Nanobody variants against a Flavobacteriia zinc-transporting ATPase

The target is a zinc-transporting ATPase from Flavobacteriia, possibly a single domain of it: MKTRILLWVALSFFGLTTASAQQAPNKNKKVEFAVGGNCEQCKARIEKAAYSVKGVKSANWNIKSGNMTLIFDERKCSESDVQKAIAKVGHDAGKERADDEVYNKLHLCCLYQRLP

The starting nanobody, numbered sequentially along its chain, is: QVQLVESGGGLVQAGGSLRLSCAASGRTSSILAMGWFRQAPGKEREIVGAINWSTGSTYYADSVRGRVTISRDYAQNTVYLQMNSLKPEDTAVYYCAADLLPSGGSKRSYREGDYWGQGTQVTVSS

Folding the sequences together gives this model.
Amino acid sequence: MKTRILLWVALSFFGLTTASAQQAPNKNKKVEFAVGGNCEQCKARIEKAAYSVKGVKSANWNIKSGNMTLIFDERKCSESDVQKAIAKVGHDAGKERADDEVYNKLHLCCLYQRLP
Amino acid sequence: QVQLVESGGGLVQAGGSLRLSCAASGRTSSILAMGWFRQAPGKEREIVGAINWSTGSTYYADSVRGRVTISRDYAQNTVYLQMNSLKPEDTAVYYCAADLLPSGGSKRSYREGDYWGQGTQVTVSS
Repeated sequence: MKTRILLWVALSFFGLTTASAQQAPNKNKKVEFAVGGNCEQCKARIEKAAYSVKGVKSANWNIKSGNMTLIFDERKCSESDVQKAIAKVGHDAGKERADDEVYNKLHLCCLYQRLP
Repeated sequence: QVQLVESGGGLVQAGGSLRLSCAASGRTSSILAMGWFRQAPGKEREIVGAINWSTGSTYYADSVRGRVTISRDYAQNTVYLQMNSLKPEDTAVYYCAADLLPSGGSKRSYREGDYWGQGTQVTVSS
């Protein structure tokens, strides 16, 4: 009795989509970054610019520390989007540098030492 | 309304030091910032530096950084410019400027204050 069963093993490479270890979007993402400024008029301008970005829930710039505390919806905007908005009104923010022309148009009371 | 009076200008040799003063009078309780500007012959007026009145935060132009210090005296409503290691290129008329609250809604650059002194001459000889 010799029965050779030829089993064709089809190695199906199931393309397991390795979901990269990607976290779900955080609707209340909290970040901190430096923003150049020196006074209450700077605080008003900086926070107004931050709140102009859709998805920002809270923006608080501390005059003494020079730090922005930002809470935002990651589905609607990024930290970079907010930093760019702040830079557009003359304030260096995180990795975003304000345009020299815009910085130069700030009032004397709002003249801060630029971030490195 | 404020009036600004500069003093302390004069002739000094290169490498020397000079201290300018600017006394403010009038609506001094409304001062937000004071600053120093200079204008050399044939050049546009440029900022030297500024101080925020409430926070004491200072700004210095790159051309003078490390050689000048701005300070303030609250009781005298006076801003000072200490200049060290003076060079012939520092020769200019030096102007004091002030920025007040409420600002007149001016869209002026940070290089312009709301109110100006008449200036004081600084001459640095070689």

All structures and outcomes here come from computation, and no affinity has been measured.

The first variant, N52R in CDR2, scores below the starting design, which remains the current lead. Binder N52 hydrogen-bonds to the backbone of target C109. Arginine may be too long to fit there, but the variant has no reliable pose in which to check this.

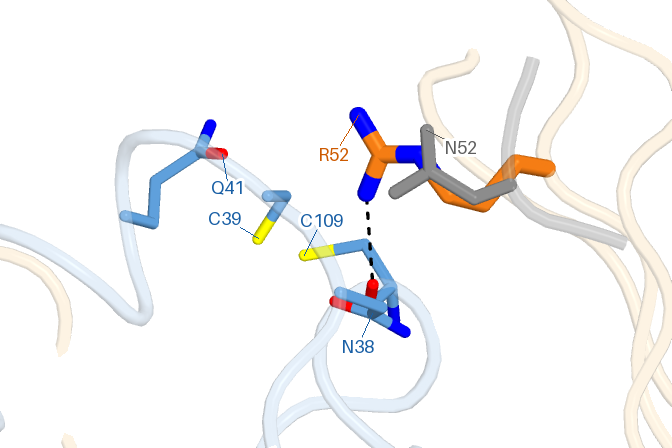
N52R is shown with the old side chain in gray, the new one in orange, and target N38, C39, Q41 and C109 in blue. Each close-up shows one of several predicted models, with close polar atoms joined by dashes; the text follows the consensus of the predictions, so the two can differ.

D99K in CDR3 is predicted to bind far worse than the current lead. Binder D99 lies against target L108 and C109 and hydrogen-bonds to the C109 backbone. Lysine reverses the charge and cannot accept a hydrogen bond through its side chain. That is a plausible cause, although the variant's placement is uncertain.

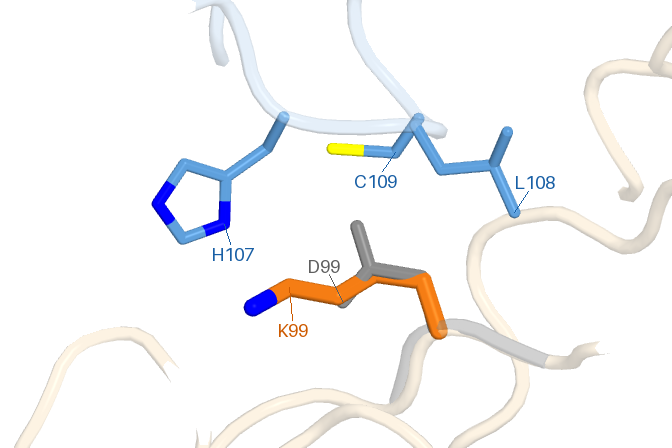
D99K is laid onto the earlier pose beside target H107, L108 and C109.

With N52H, predicted affinity is lower. Histidine still touches target C109 but loses asparagine's backbone hydrogen bond, and new contacts from binder Y110 to target K105 and binder R111 to target N104 do not make up the difference. Together with N52R, this suggests that the position suits a compact polar side chain.

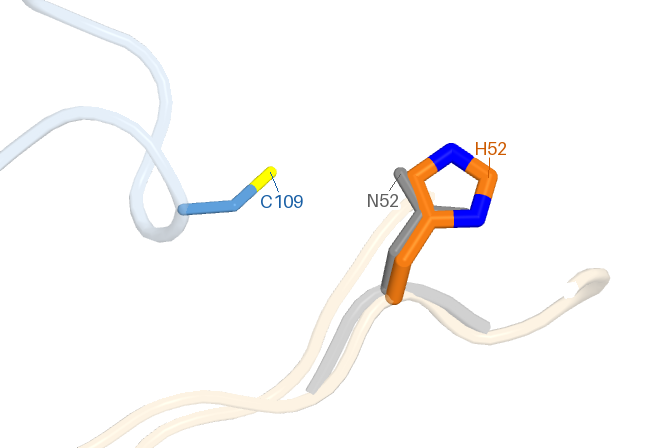
N52H is shown near target C109, with the old binder laid onto the new pose.

R108Y in CDR3 scores below the current lead. The arginine only grazes target K105, L106 and H107, whereas the tyrosine rests against target A44, R45 and K48 in a shifted pose. Binder L32, D99 and Y110 gain contacts with target H107, L108 and V89, respectively, but binder N52 and D99 lose their hydrogen bonds to the target C109 backbone. Those losses probably outweigh the gains.

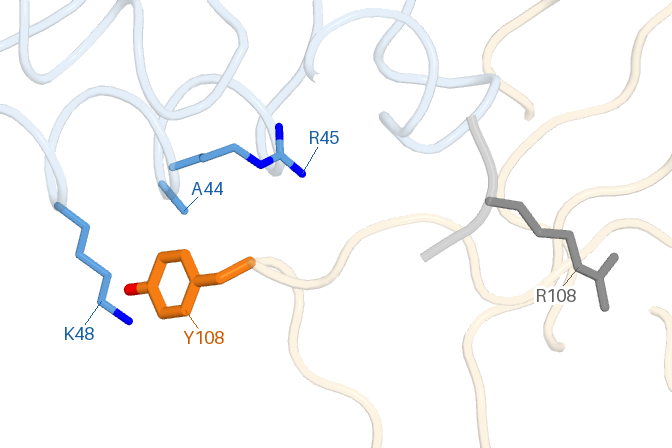
R108Y is shown with target A44, R45 and K48, with the old binder laid onto the new pose.

The CDR2 edit S57D is predicted to bind worse. Serine makes only glancing contact with target N38, and the aspartate variant cannot be placed with confidence. A negative charge may be unwelcome near the backbone carbonyls of this target loop.

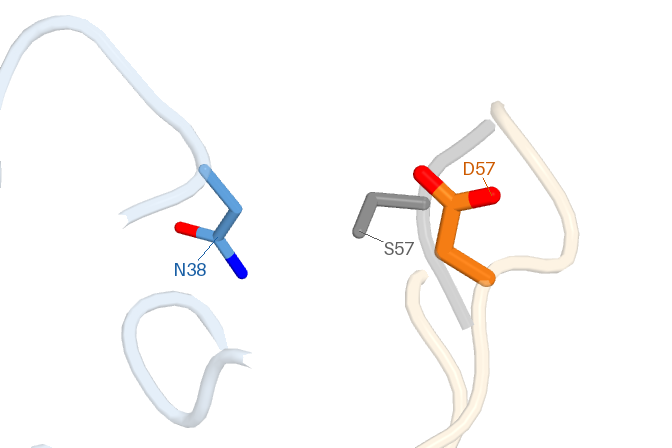
S57D is shown beside target N38.

S109G in CDR3 scores about level with the current lead and is not kept. Serine sits against target K105, while glycine merely brushes K105, L106 and H107, and binder S57 settles against target N38. The side chain at binder position 109 seems to contribute little.

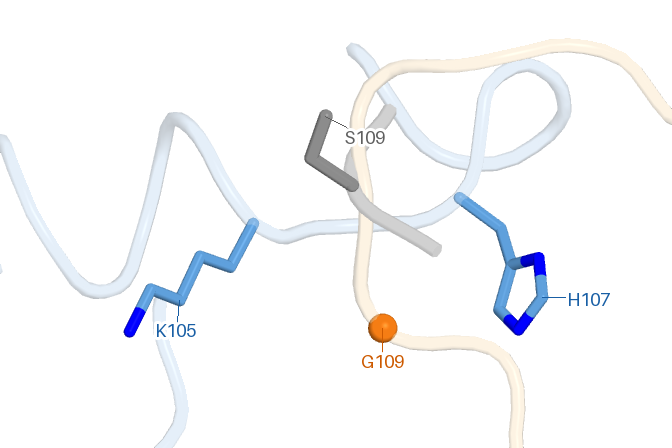
S109G is shown near target K105 and H107, with the old binder laid onto the new pose.

S57R scores far above the current lead. Where serine hardly reaches target N38, arginine hydrogen-bonds to the backbones of target G37, N38, I63 and K64 and lies along N38 and I63. Binder N52 also gains contact with target N38 and C39. Arginine's length and donor-rich guanidinium group probably let it bridge the carbonyls of neighboring loops, which serine and aspartate are poorly equipped to do. S57R is carried forward.

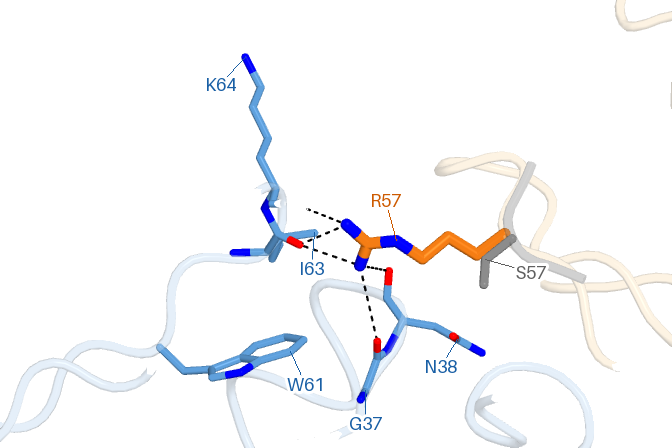
S57R is shown among target G37, N38, W61, I63 and K64.

Adding D99E gives a higher predicted affinity. Glutamate keeps aspartate's contact with target L108 and its hydrogen bond to the C109 backbone. It adds hydrogen bonds to target H107 and the L108 backbone, and fits against H107 and C109. The extra methylene appears to bring the same acidic group within better reach of these donors. The current lead becomes S57R+D99E.

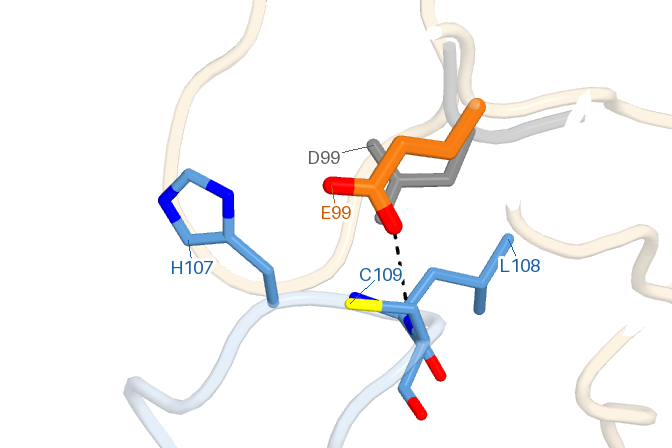
D99E is shown with target H107, L108 and C109.

R111W in CDR3 is predicted to bind far worse. In the current lead, binder R111 hydrogen-bonds to the side chain and backbone of target N104 and touches target N104 and L111. Tryptophan lies against target H107 and L108 instead. Binder Y59 gains contact with target Y112, but binder N52 separates from target N38 and C39, and binder T55 loses its hydrogen bond to the N38 backbone. The bulky ring seems to sacrifice a polar anchor and disturb CDR2 as well.

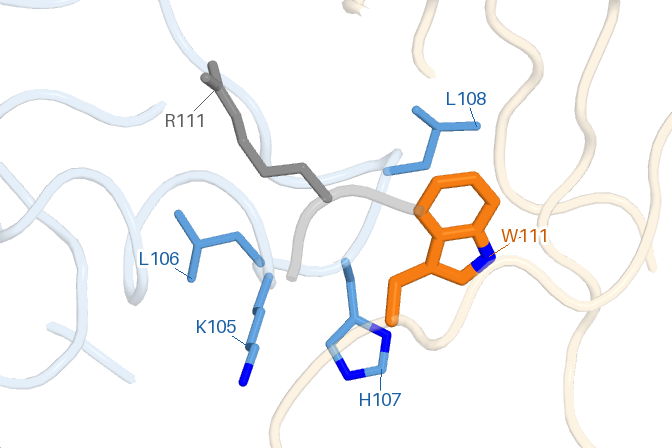
R111W is shown near target K105, L106, H107 and L108, with the old binder laid onto the new pose.

Predicted affinity is far lower for Y59Q in CDR2. Tyrosine rests on target L111 and Q113. Glutamine retains those contacts, reaches target Y112 and hydrogen-bonds to target Y103, while binder I47 meets target L111. However, the same N52 and T55 contacts disappear as with R111W. The aromatic ring may help seat CDR2 in a way that extra local contacts cannot replace.

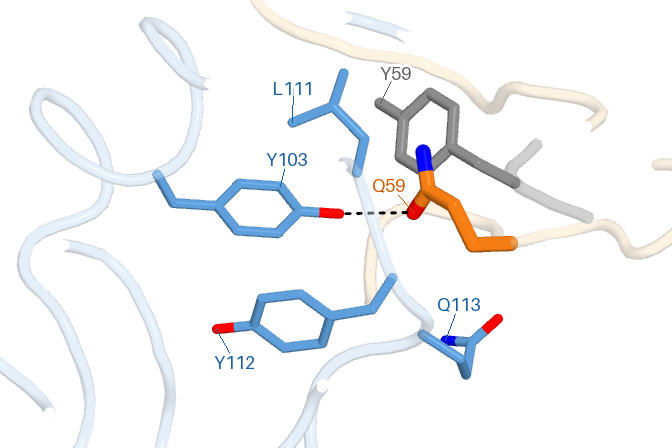
Y59Q is shown with target Y103, L111, Y112 and Q113.

In CDR1, L32R scores below the current lead. Like leucine, arginine touches target C109, and it adds a hydrogen bond to target H107, while binder N52 loses contact with target C39. The contacts do not clearly explain the result, though partly burying a charge could carry a cost.

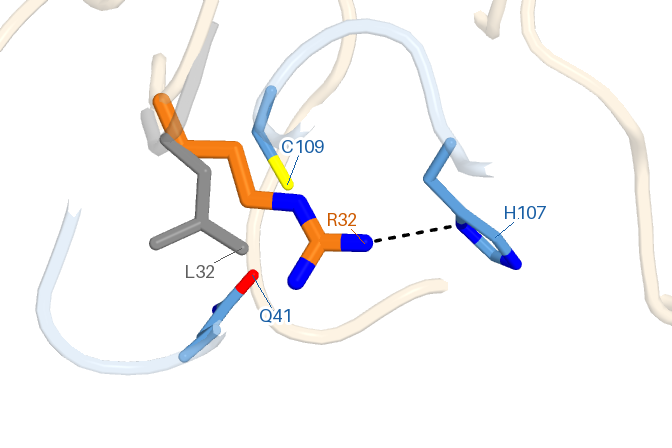
L32R is shown beside target Q41, H107 and C109.

R108S leaves predicted affinity essentially unchanged and is not adopted. In the current lead, binder R108 lies against target H107 and hydrogen-bonds to it, whereas serine makes no lasting contact. That interaction looks dispensable, which suggests that R108Y suffers from introducing tyrosine more than from removing arginine.

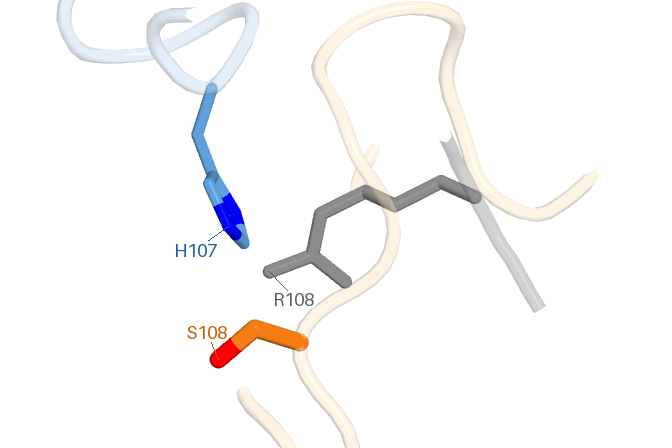
R108S is shown near target H107, with the old binder laid onto the new pose.

The E99Y variant scores far below the current lead. Tyrosine still contacts target H107, L108 and C109 but makes none of glutamate's hydrogen bonds. Read alongside D99K and D99E, this points to a need for a well-placed carboxylate, which simply filling the space does not meet.

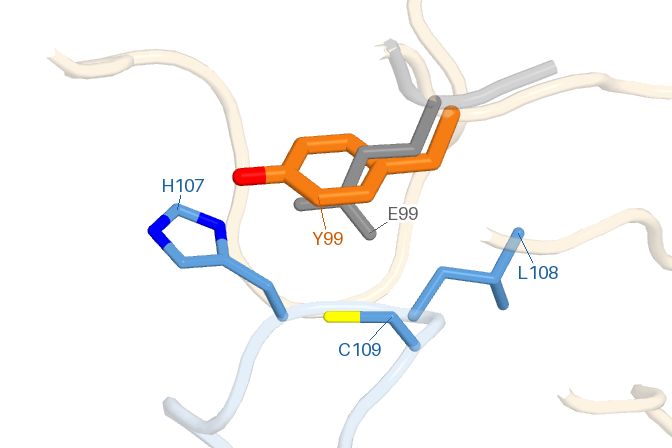
E99Y is shown with target H107, L108 and C109.

With R57G, the nanobody is predicted to bind worse. Glycine gives up the hydrogen bonds to the backbones of target G37, I63 and K64 and only skims N38. Binder N52 also loses its contacts with target N38 and C39, although binder Y59 picks up target Y112. This supports the idea that arginine holds CDR2 against these loops.

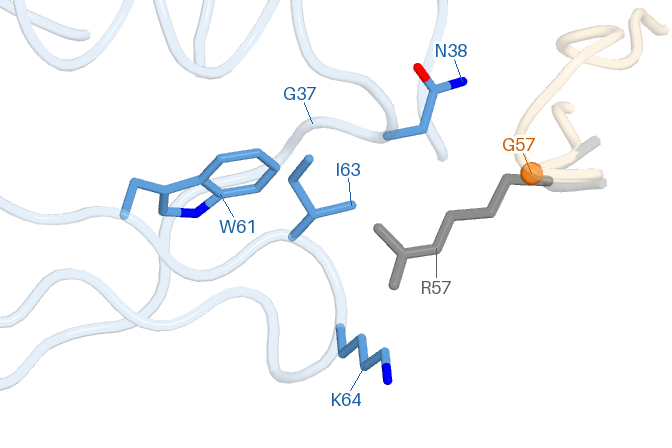
R57G is shown among target G37, N38, W61, I63 and K64.

Y110E in CDR3 scores about the same as the current lead, which keeps its tyrosine. That residue touches target N104 and K105, while glutamate touches only K105. The ring appears unnecessary here, and placing an acid beside the lysine brings no evident net benefit.

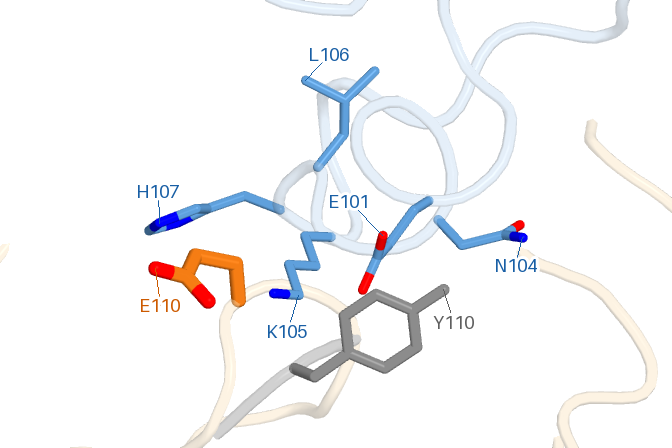
Y110E is shown near target E101, N104, K105, L106 and H107.

For Y59D, predicted affinity is far lower. The edit replaces the ring that covers target L111 and Q113 with a short, charged side chain, and no dependable pose emerges. As with Y59Q, the likely lesson is that this partly hydrophobic patch prefers a broad aromatic surface.

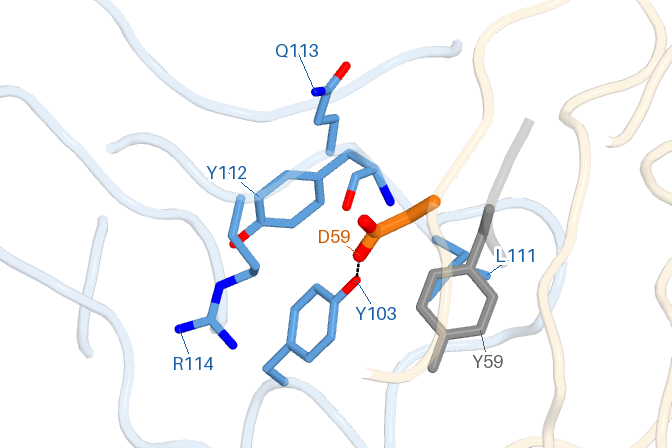
Y59D is shown with target Y103, L111, Y112, Q113 and R114.

R111E scores below the current lead. Arginine's hydrogen bonds to target N104 and its contact with target L111 vanish, and glutamate finds no stable partner. Since tryptophan also loses these interactions, the position probably depends on a long, flexible hydrogen-bond donor.

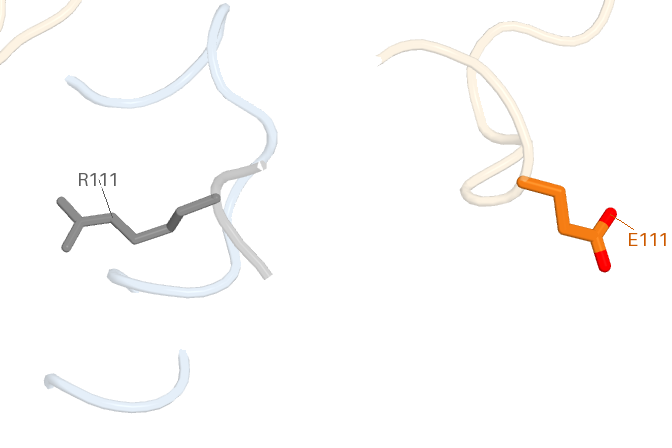
R111E is shown with the old binder laid onto the new pose and no target residue close enough to draw.

R57N is predicted to bind worse than the current lead. Asparagine touches target N38 and hydrogen-bonds to its backbone, but lacks arginine's links to target G37, I63 and K64. Binder N52 again parts from target N38 and C39. Polarity alone seems insufficient without the reach to span the loops.

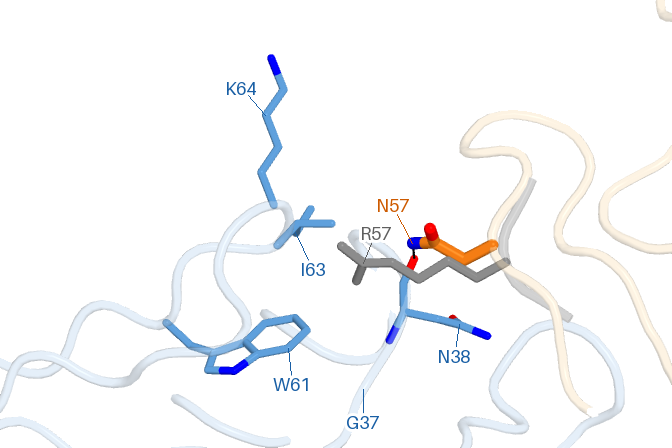
R57N is shown among target G37, N38, W61, I63 and K64.

The best design overall is S57R+D99E, which scores far above the starting nanobody and has an interface modelled with moderate confidence. Its sequence is: QVQLVESGGGLVQAGGSLRLSCAASGRTSSILAMGWFRQAPGKEREIVGAINWSTGRTYYADSVRGRVTISRDYAQNTVYLQMNSLKPEDTAVYYCAAELLPSGGSKRSYREGDYWGQGTQVTVSS

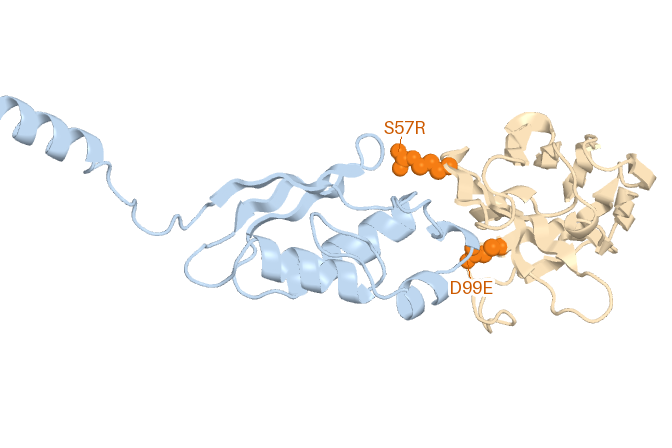
The whole final complex is shown with the target in pale blue, the binder in pale orange, and the S57R and D99E side chains as orange spheres.

The predictions favor a binder that reaches this target's exposed backbone with polar side chains of suitable length. At binder position 57, that means arginine spanning target G37, N38, I63 and K64. At position 99, it means an acid, preferably glutamate, facing target H107, L108 and C109. The predictions also favor keeping the binder's compact N52 at the target C109 backbone, aromatic Y59 on target L111 and Q113, R111 as a donor to target N104, and nonpolar L32 beside target C109. Binder A33, F37 and A50 form a hydrophobic seat for target L108, though no variant tests them.

Binder positions 108, 109 and 110 look more tolerant, accepting serine, glycine and glutamate, respectively, as single edits. The changes predicted to weaken binding are short side chains at 57, lysine or tyrosine at 99, larger residues at 52, smaller polar residues at 59, tryptophan or glutamate at 111, arginine at 32 and tyrosine at 108. Edits that gain contacts while loosening the hold on target N38, C39 or C109 are disfavored in these models and are best avoided.